The target was an anti-sigma factor antagonist from the Bacteroidota/Chlorobiota group.

Target sequence: MNEKLQILKERTEDVEIIFVGGILDAHTAPILENSIKETIENGIVRIIFNLKDLEYISSAGLGVFMAFIEEIRNKNGDFKFAEMKEKIYSIFELLGFHLIFDILKSNDEAINYFKNNYLKKNEW

Starting minibinder: DNDEVKEAFELIKIGIAILKMAYPEYIEEEDEEEKKEILESLLKRIKSLRKLVLSYIKRFEENGEDEEVIEILKEVAKELKEAYKFLKKR

Modelled complex:
Amino acid sequence: MNEKLQILKERTEDVEIIFVGGILDAHTAPILENSIKETIENGIVRIIFNLKDLEYISSAGLGVFMAFIEEIRNKNGDFKFAEMKEKIYSIFELLGFHLIFDILKSNDEAINYFKNNYLKKNEW
Amino acid sequence: DNDEVKEAFELIKIGIAILKMAYPEYIEEEDEEEKKEILESLLKRIKSLRKLVLSYIKRFEENGEDEEVIEILKEVAKELKEAYKFLKKR
């Protein structure tokens, strides 16, 4: 098997879940970049990155999230992370990703975070 | 070698960028209890990022890396220490 990074996408309402598995490094980062660009081009700005099968991430991989977050937030969207392994979470926590992103235990929790914010706006 | 130095600088840049993104939340927060929690988180992250920088300095000194690289990292560690002291007084 020659594939180092696996990308799968699922859409639920106005949220896209991008499953990222395997190795996210400088060589594979463009694959994720293109996947995010496609989602944004389709008009989706609420994205959950499910990292349950992510085994390794380099600075180049982390940089992909940083490269898109301002554009996403300027479009009133956001990134949320779900189900990452403890070793991946340790890297995210070390750099302070938890200060600017929601890092959650499940896709359902992340969807609910989007819905709660959305629900308050819809009441008014 | 050179790949490790590149990785170190990129990780440090990302950590600093995140601090810059998080700092406005502290400044704009009006609730005293929430403001305290955000400040504590910022102080923790500055301290942790400085620790990472210091660990790279030690590793690169042991590996015989270019003195210019090491001096840049020492300046970053110094700046993080000064940022920590500045915020802790607030």

All structures and outcomes here were computed, and none was tested experimentally.

## Mutant 1

Arg45→Leu, in the binder's second helix, made predicted binding much weaker. Arginine had hydrogen-bonded to the backbone of target Glu93 and Leu94 and rested against Gly96 and Leu99. Leucine's side chain cannot make such bonds, which probably explains the loss. The binder shifted, leaving the leucine only grazing target Ser59.

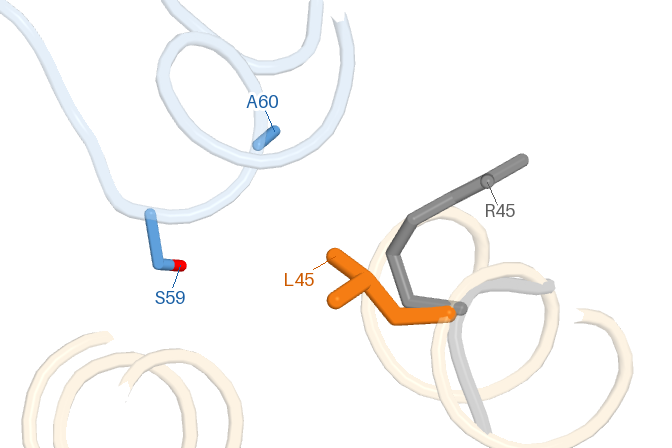
Arg45→Leu near target Ser59 and Ala60, with the old side chain in gray, the new one in orange and target residues in blue. Only one of the repeated predictions is pictured each time, with dashes for its possible hydrogen bonds; the discussion ignores those that don't recur across predictions.

## Mutant 2

Met21→Gln, in the first helix, was predicted to be highly damaging. Methionine had lain against target Ile100, whereas the mutant had no reliable binding pose. A polar amide presumably suited this greasy spot poorly.

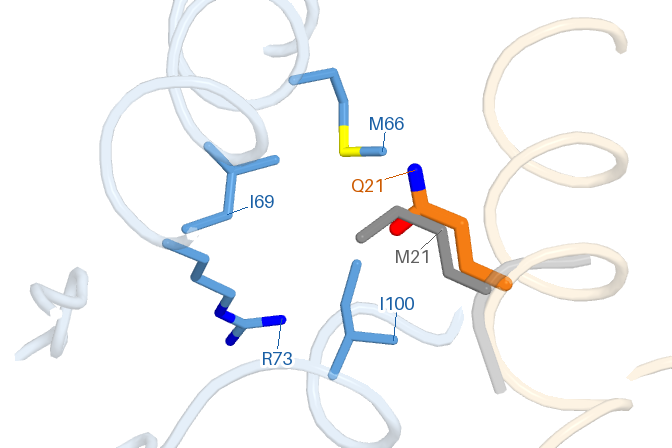
Met21→Gln with target Met66, Ile69, Arg73 and Ile100.

## Mutant 3

With Arg45→Gln, predicted binding was much stronger, and this mutant became the current lead. Glutamine gave up arginine's bond to target Glu93 but kept the hydrogen bond to the Leu94 backbone and the packing against Gly96 and Leu99. A shorter, neutral donor may have fitted this largely nonpolar patch more comfortably, though the contacts alone did not explain so large a gain.

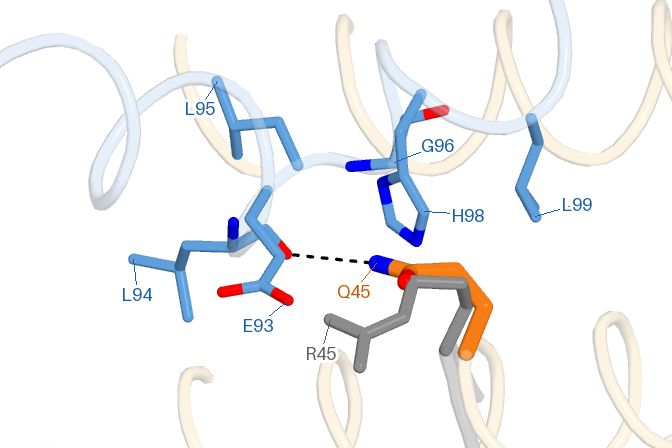
Arg45→Gln beside target Glu93, Leu94, Gly96 and Leu99.

## Mutant 4

Asp3→Ala was predicted to be tolerated, ranking level with the current lead, and was not kept. Neither side chain, near the start of the first helix, made lasting contact with the target.

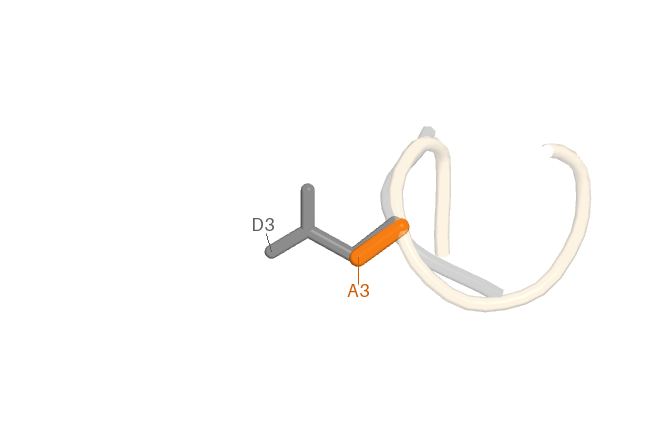
Asp3→Ala, with no target residue close enough to draw.

## Mutant 5

Ile57→Val left predicted binding essentially unchanged, so the current lead stood. This second-helix position lay off the interface before and after losing a methyl group.

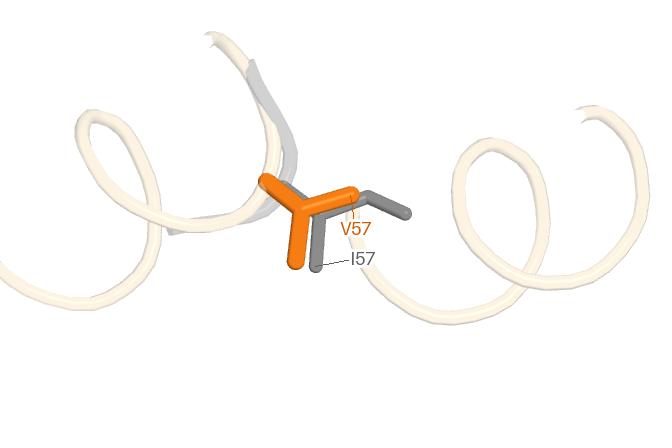
Ile57→Val, with no target residue nearby.

## Mutant 6

Glu10→Pro ranked far worse. Glutamate had only brushed target Ser59, while proline ended up skimming Leu99 and Ile100 in a different pose. Proline lacks the backbone NH that a helix needs, so distortion of the first helix was a likelier cause than the lost contact.

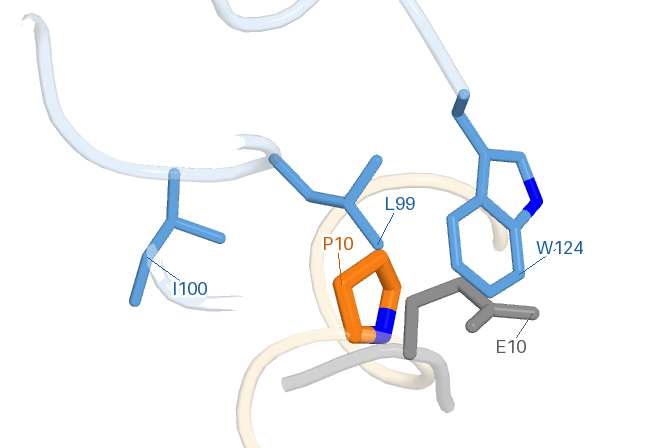
Glu10→Pro near target Leu99, Ile100 and Trp124.

## Mutant 7

Predicted binding was weaker with Met21→Gly. In the current lead, methionine reached both Ile69 and Ile100 of the target. Glycine offered no side chain to pack, and the binder docked differently. Together with the glutamine result, this suggested a need for nonpolar bulk here.

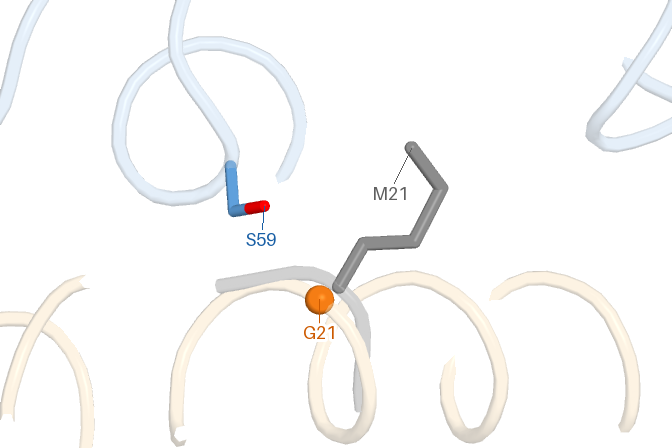
Met21→Gly near target Ser59.

## Mutant 8

The combination of Glu7→Arg, Ser41→Leu, Gln45→Glu and Leu52→Phe was predicted to be severely damaging. No dependable pose emerged. The swaps replaced Glu7's hydrogen-bond acceptors at target Ser59, removed Gln45's donor to the Leu94 backbone, and enlarged the residues facing Leu99 and Leu94. Their separate effects could not be told apart.

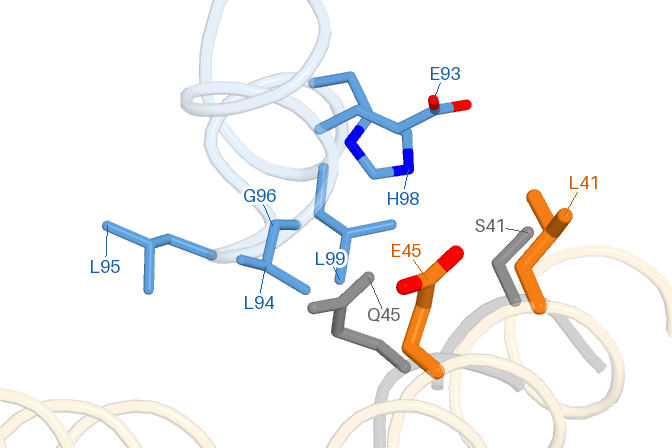
Gln45→Glu and Ser41→Leu against target Glu93, Leu94, Gly96 and Leu99.

## Mutant 9

Ile14→His gave much weaker predicted binding. From the first helix, isoleucine had packed against target Ser59, Leu62 and Phe97. In an altered pose, histidine hydrogen-bonded to the Gly96 backbone and touched Phe97 and Ile100. The new bond apparently could not make up for putting a polar ring on a hydrophobic surface.

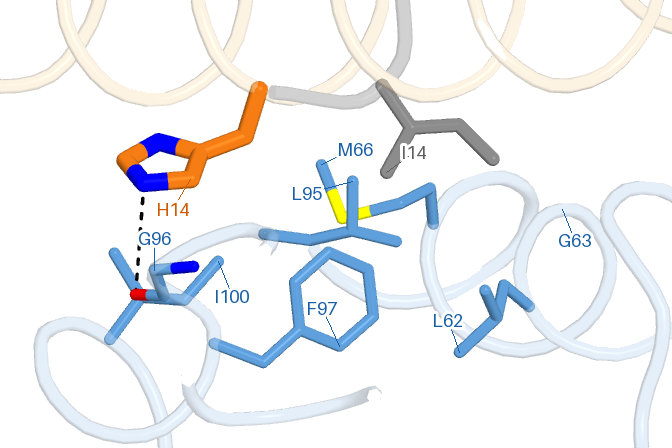
Ile14→His among target Leu62, Gly96, Phe97 and Ile100.

## Mutant 10

Together, Glu10→Gly, Glu25→Ala, Ser48→Lys and Arg90→Gln were predicted to be advantageous, and all four were carried into the current lead. Lys48, in the second helix, packed against target Leu94, which serine had hardly reached. Binder Glu7 also gained contact with target Ser58, and binder Ile14 with Met66. Positions 10, 25 and 90 had little or no contact. Lysine's long aliphatic stem may have helped, but no swap was tested alone.

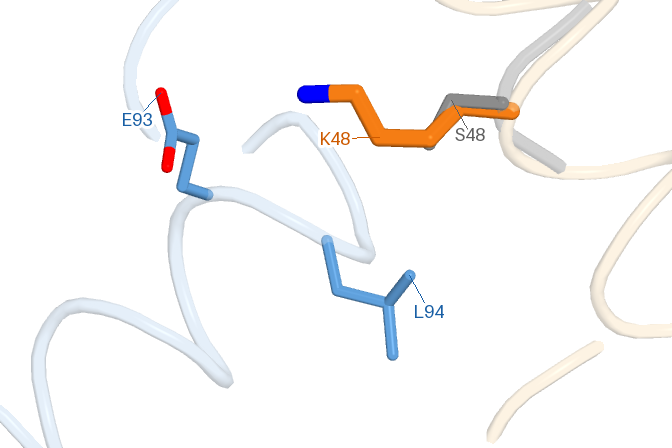
Ser48→Lys beside target Glu93 and Leu94.

## Mutant 11

The mutant carrying Glu7→Asp, Ala17→Ser, Lys48→Glu and Leu52→Glu ranked worse. The shorter Asp7 kept the hydrogen bonds to target Ser59 but lost the packing on Ser58 and Ser59. Glu48 largely let go of target Leu94, Glu52 put a charge against that leucine, and Ser17 stayed marginal at target Met66. Thinner packing and added acid near target Glu93 were both plausible causes.

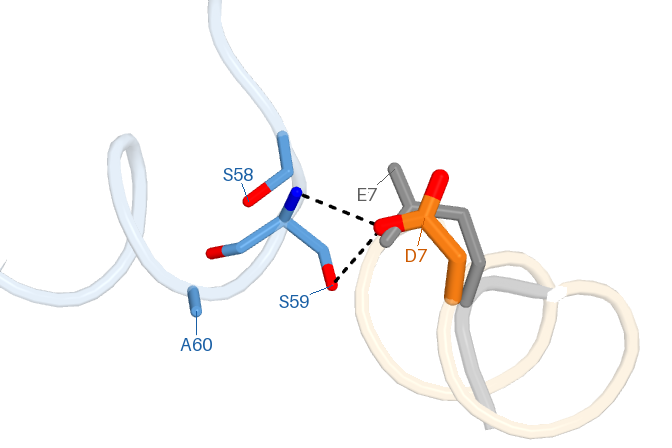
Glu7→Asp with target Ser58, Ser59 and Ala60.

## Mutant 12

On its own, Glu7→Arg was predicted to be very damaging. Glutamate had hydrogen-bonded to both the backbone and the side chain of target Ser59, at the start of a helix, where an acid is typically well suited. Arginine probably could not fill that role. The binder adopted another pose, with Arg7 near the like charge of target Arg73.

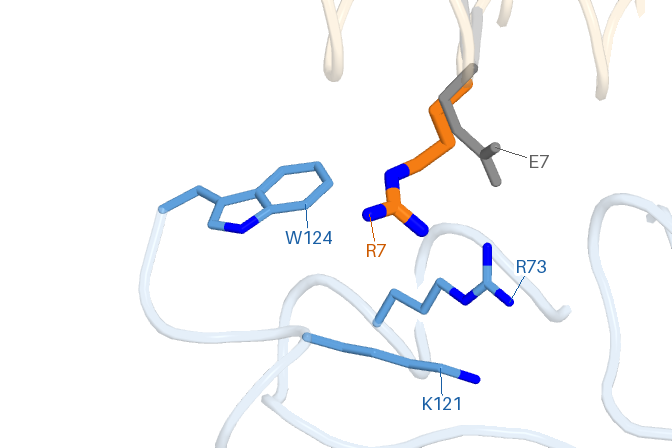
Glu7→Arg near target Arg73, Lys121 and Trp124.

## Mutant 13

Predicted binding became far weaker with Ile18→Val, Met21→Phe, Leu42→Ser and Gln45→Glu. Val18 lost target Leu95, and Ser42 lost a faint contact with Leu99. Glu45 still touched target Leu99 but no longer bonded to the Leu94 backbone. Phe21 reached further, to target Glu70 and Arg73, while binder Ile14 came away from Ser59 and Met66. The missing donor at 45 and crowding by the ring were both suspects.

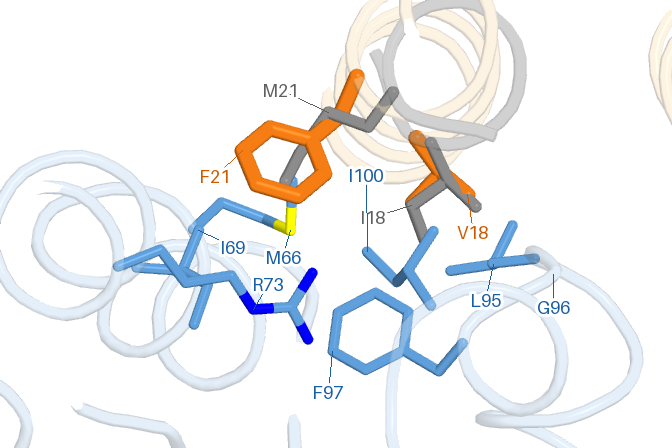
Ile18→Val and Met21→Phe with target Met66, Ile69, Arg73, Phe97 and Ile100.

## Mutant 14

Ile18→Val, Ser41→Lys, Lys48→Thr and Lys88→Ala ranked about the same as the current lead and were not adopted. Val18 again lost target Leu95 but held Met66, Gly96, Phe97 and Ile100, while binder Ile14 lost Met66. Lys41 packed on target Leu99, Thr48 maintained contact with Leu94, and position 88 stayed off the interface. Valine therefore seemed unlikely to explain the previous mutant's drop alone, although the new packing here might have masked a cost.

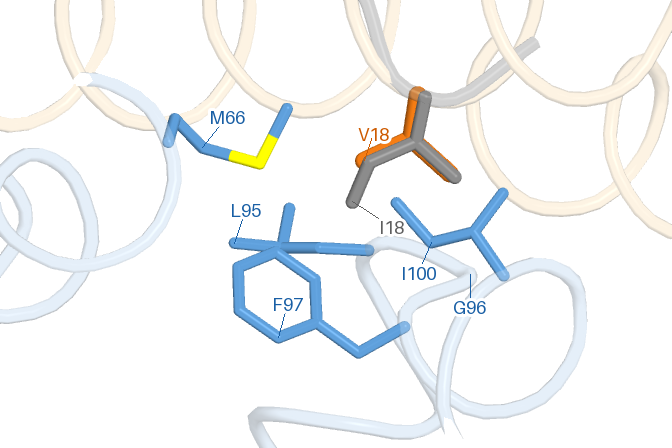
Ile18→Val among target Met66, Leu95, Gly96, Phe97 and Ile100.

## Mutant 15

Gln45→Met weakened predicted binding. Methionine preserved the packing on target Gly96 and Leu99 and added Leu95, but the hydrogen bond to the Leu94 backbone disappeared, as did binder Lys48's contact with Leu94. Because the two side chains are similar in size, the result pointed to the value of glutamine's amide.

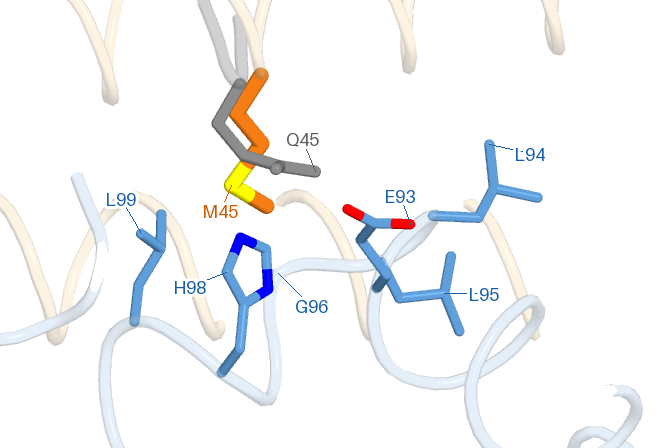
Gln45→Met beside target Leu94, Leu95, Gly96 and Leu99.

## Mutant 16

Lys6→Arg, Met21→Ile, Leu42→Val and Gln45→Phe together ranked much worse. Phe45 covered target Leu95, Gly96 and Leu99 without the backbone bond, and Ile21 retained Ile100 but fell short of Ile69. Positions 6 and 42 lost only glancing contacts, and binder Ile14, Ile18 and Lys48 each shed a partner. The pattern fitted a need for a donor at 45 and reach at 21, without isolating either.

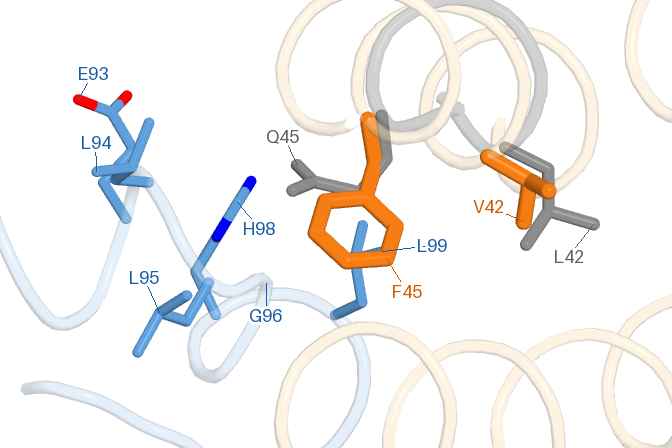
Gln45→Phe and Leu42→Val with target Leu94, Leu95, Gly96 and Leu99.

## Mutant 17

For Ile14→Tyr, Ile18→Phe, Ala22→Gly and Leu52→Val, predicted binding was far weaker. The mutant had no trustworthy pose. The two isoleucines had shared target Met66, Leu95 and Phe97, and aromatic rings may have overfilled that space. The other swaps trimmed the side chains facing target Leu99 and Leu94, so the cause remained uncertain.

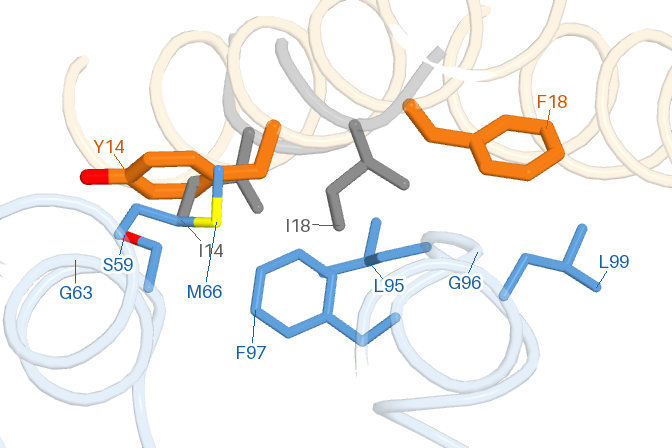
Ile14→Tyr and Ile18→Phe with target Ser59, Met66, Leu95 and Phe97.

## Mutant 18

The swaps Gly10→Lys, Gly15→Arg, Ala22→Glu and Lys48→Glu were predicted to be strongly damaging. The binder docked differently: Glu22 sat at target Ser59 and Ala60, whereas alanine had touched Leu99, and Arg15 bonded to the Met66 backbone. Glu48 left target Leu94, and Lys10 only grazed Ile100. Long, charged side chains at 15 and 22, formerly facing target Leu95 and Leu99, may have obstructed the original fit.

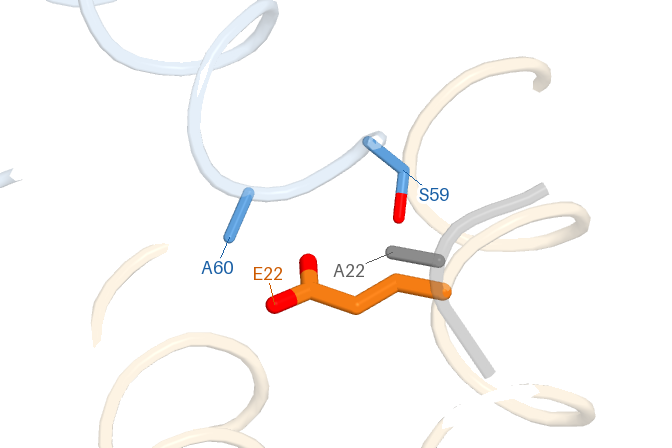
Ala22→Glu beside target Ser59 and Ala60.

## What the predictions favored

The best design was mutant 10, which ranked far better than the start and had a confidently predicted interface. It carried Arg45→Gln along with Glu10→Gly, Glu25→Ala, Ser48→Lys and Arg90→Gln.

Final sequence: DNDEVKEAFGLIKIGIAILKMAYPAYIEEEDEEEKKEILESLLKQIKKLRKLVLSYIKRFEENGEDEEVIEILKEVAKELKEAYKFLKKQ

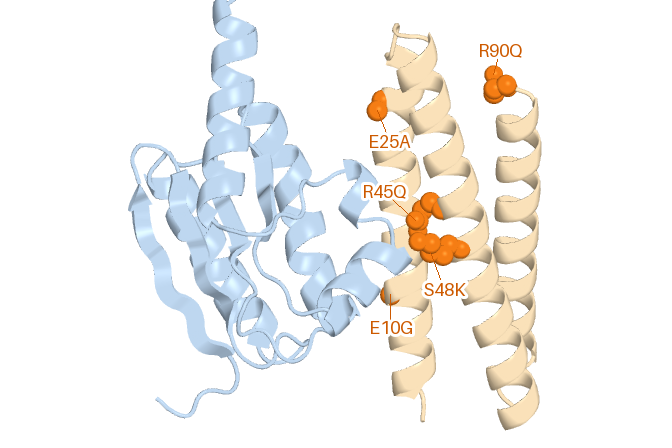
The final complex, with the target in pale blue, the binder in pale orange and side chains that differ from the start as orange spheres.

The predictions favored a hydrophobic first-helix face of Leu11, Ile14, Ile18, Met21 and Ala22, covering target Leu62, Met66, Ile69, Leu95, Phe97, Leu99 and Ile100. Branched aliphatic residues suited 14 and 18, and long, flexible methionine suited 21. Two polar anchors accompanied this face: Glu7 at target Ser59, and Gln45 as a neutral donor to the target Leu94 backbone. Lys48 and Leu52 covered that leucine's side chain, though threonine at 48 was tolerated in combination.

The clearest things to avoid were arginine at 7, proline at 10, polar residues at 14 or 21, glycine at 21, and nonpolar residues at 45. Aromatics at 14, 18 or 21 and acids at 45, 48 or 52 were also disfavored, but that evidence came only from combined swaps.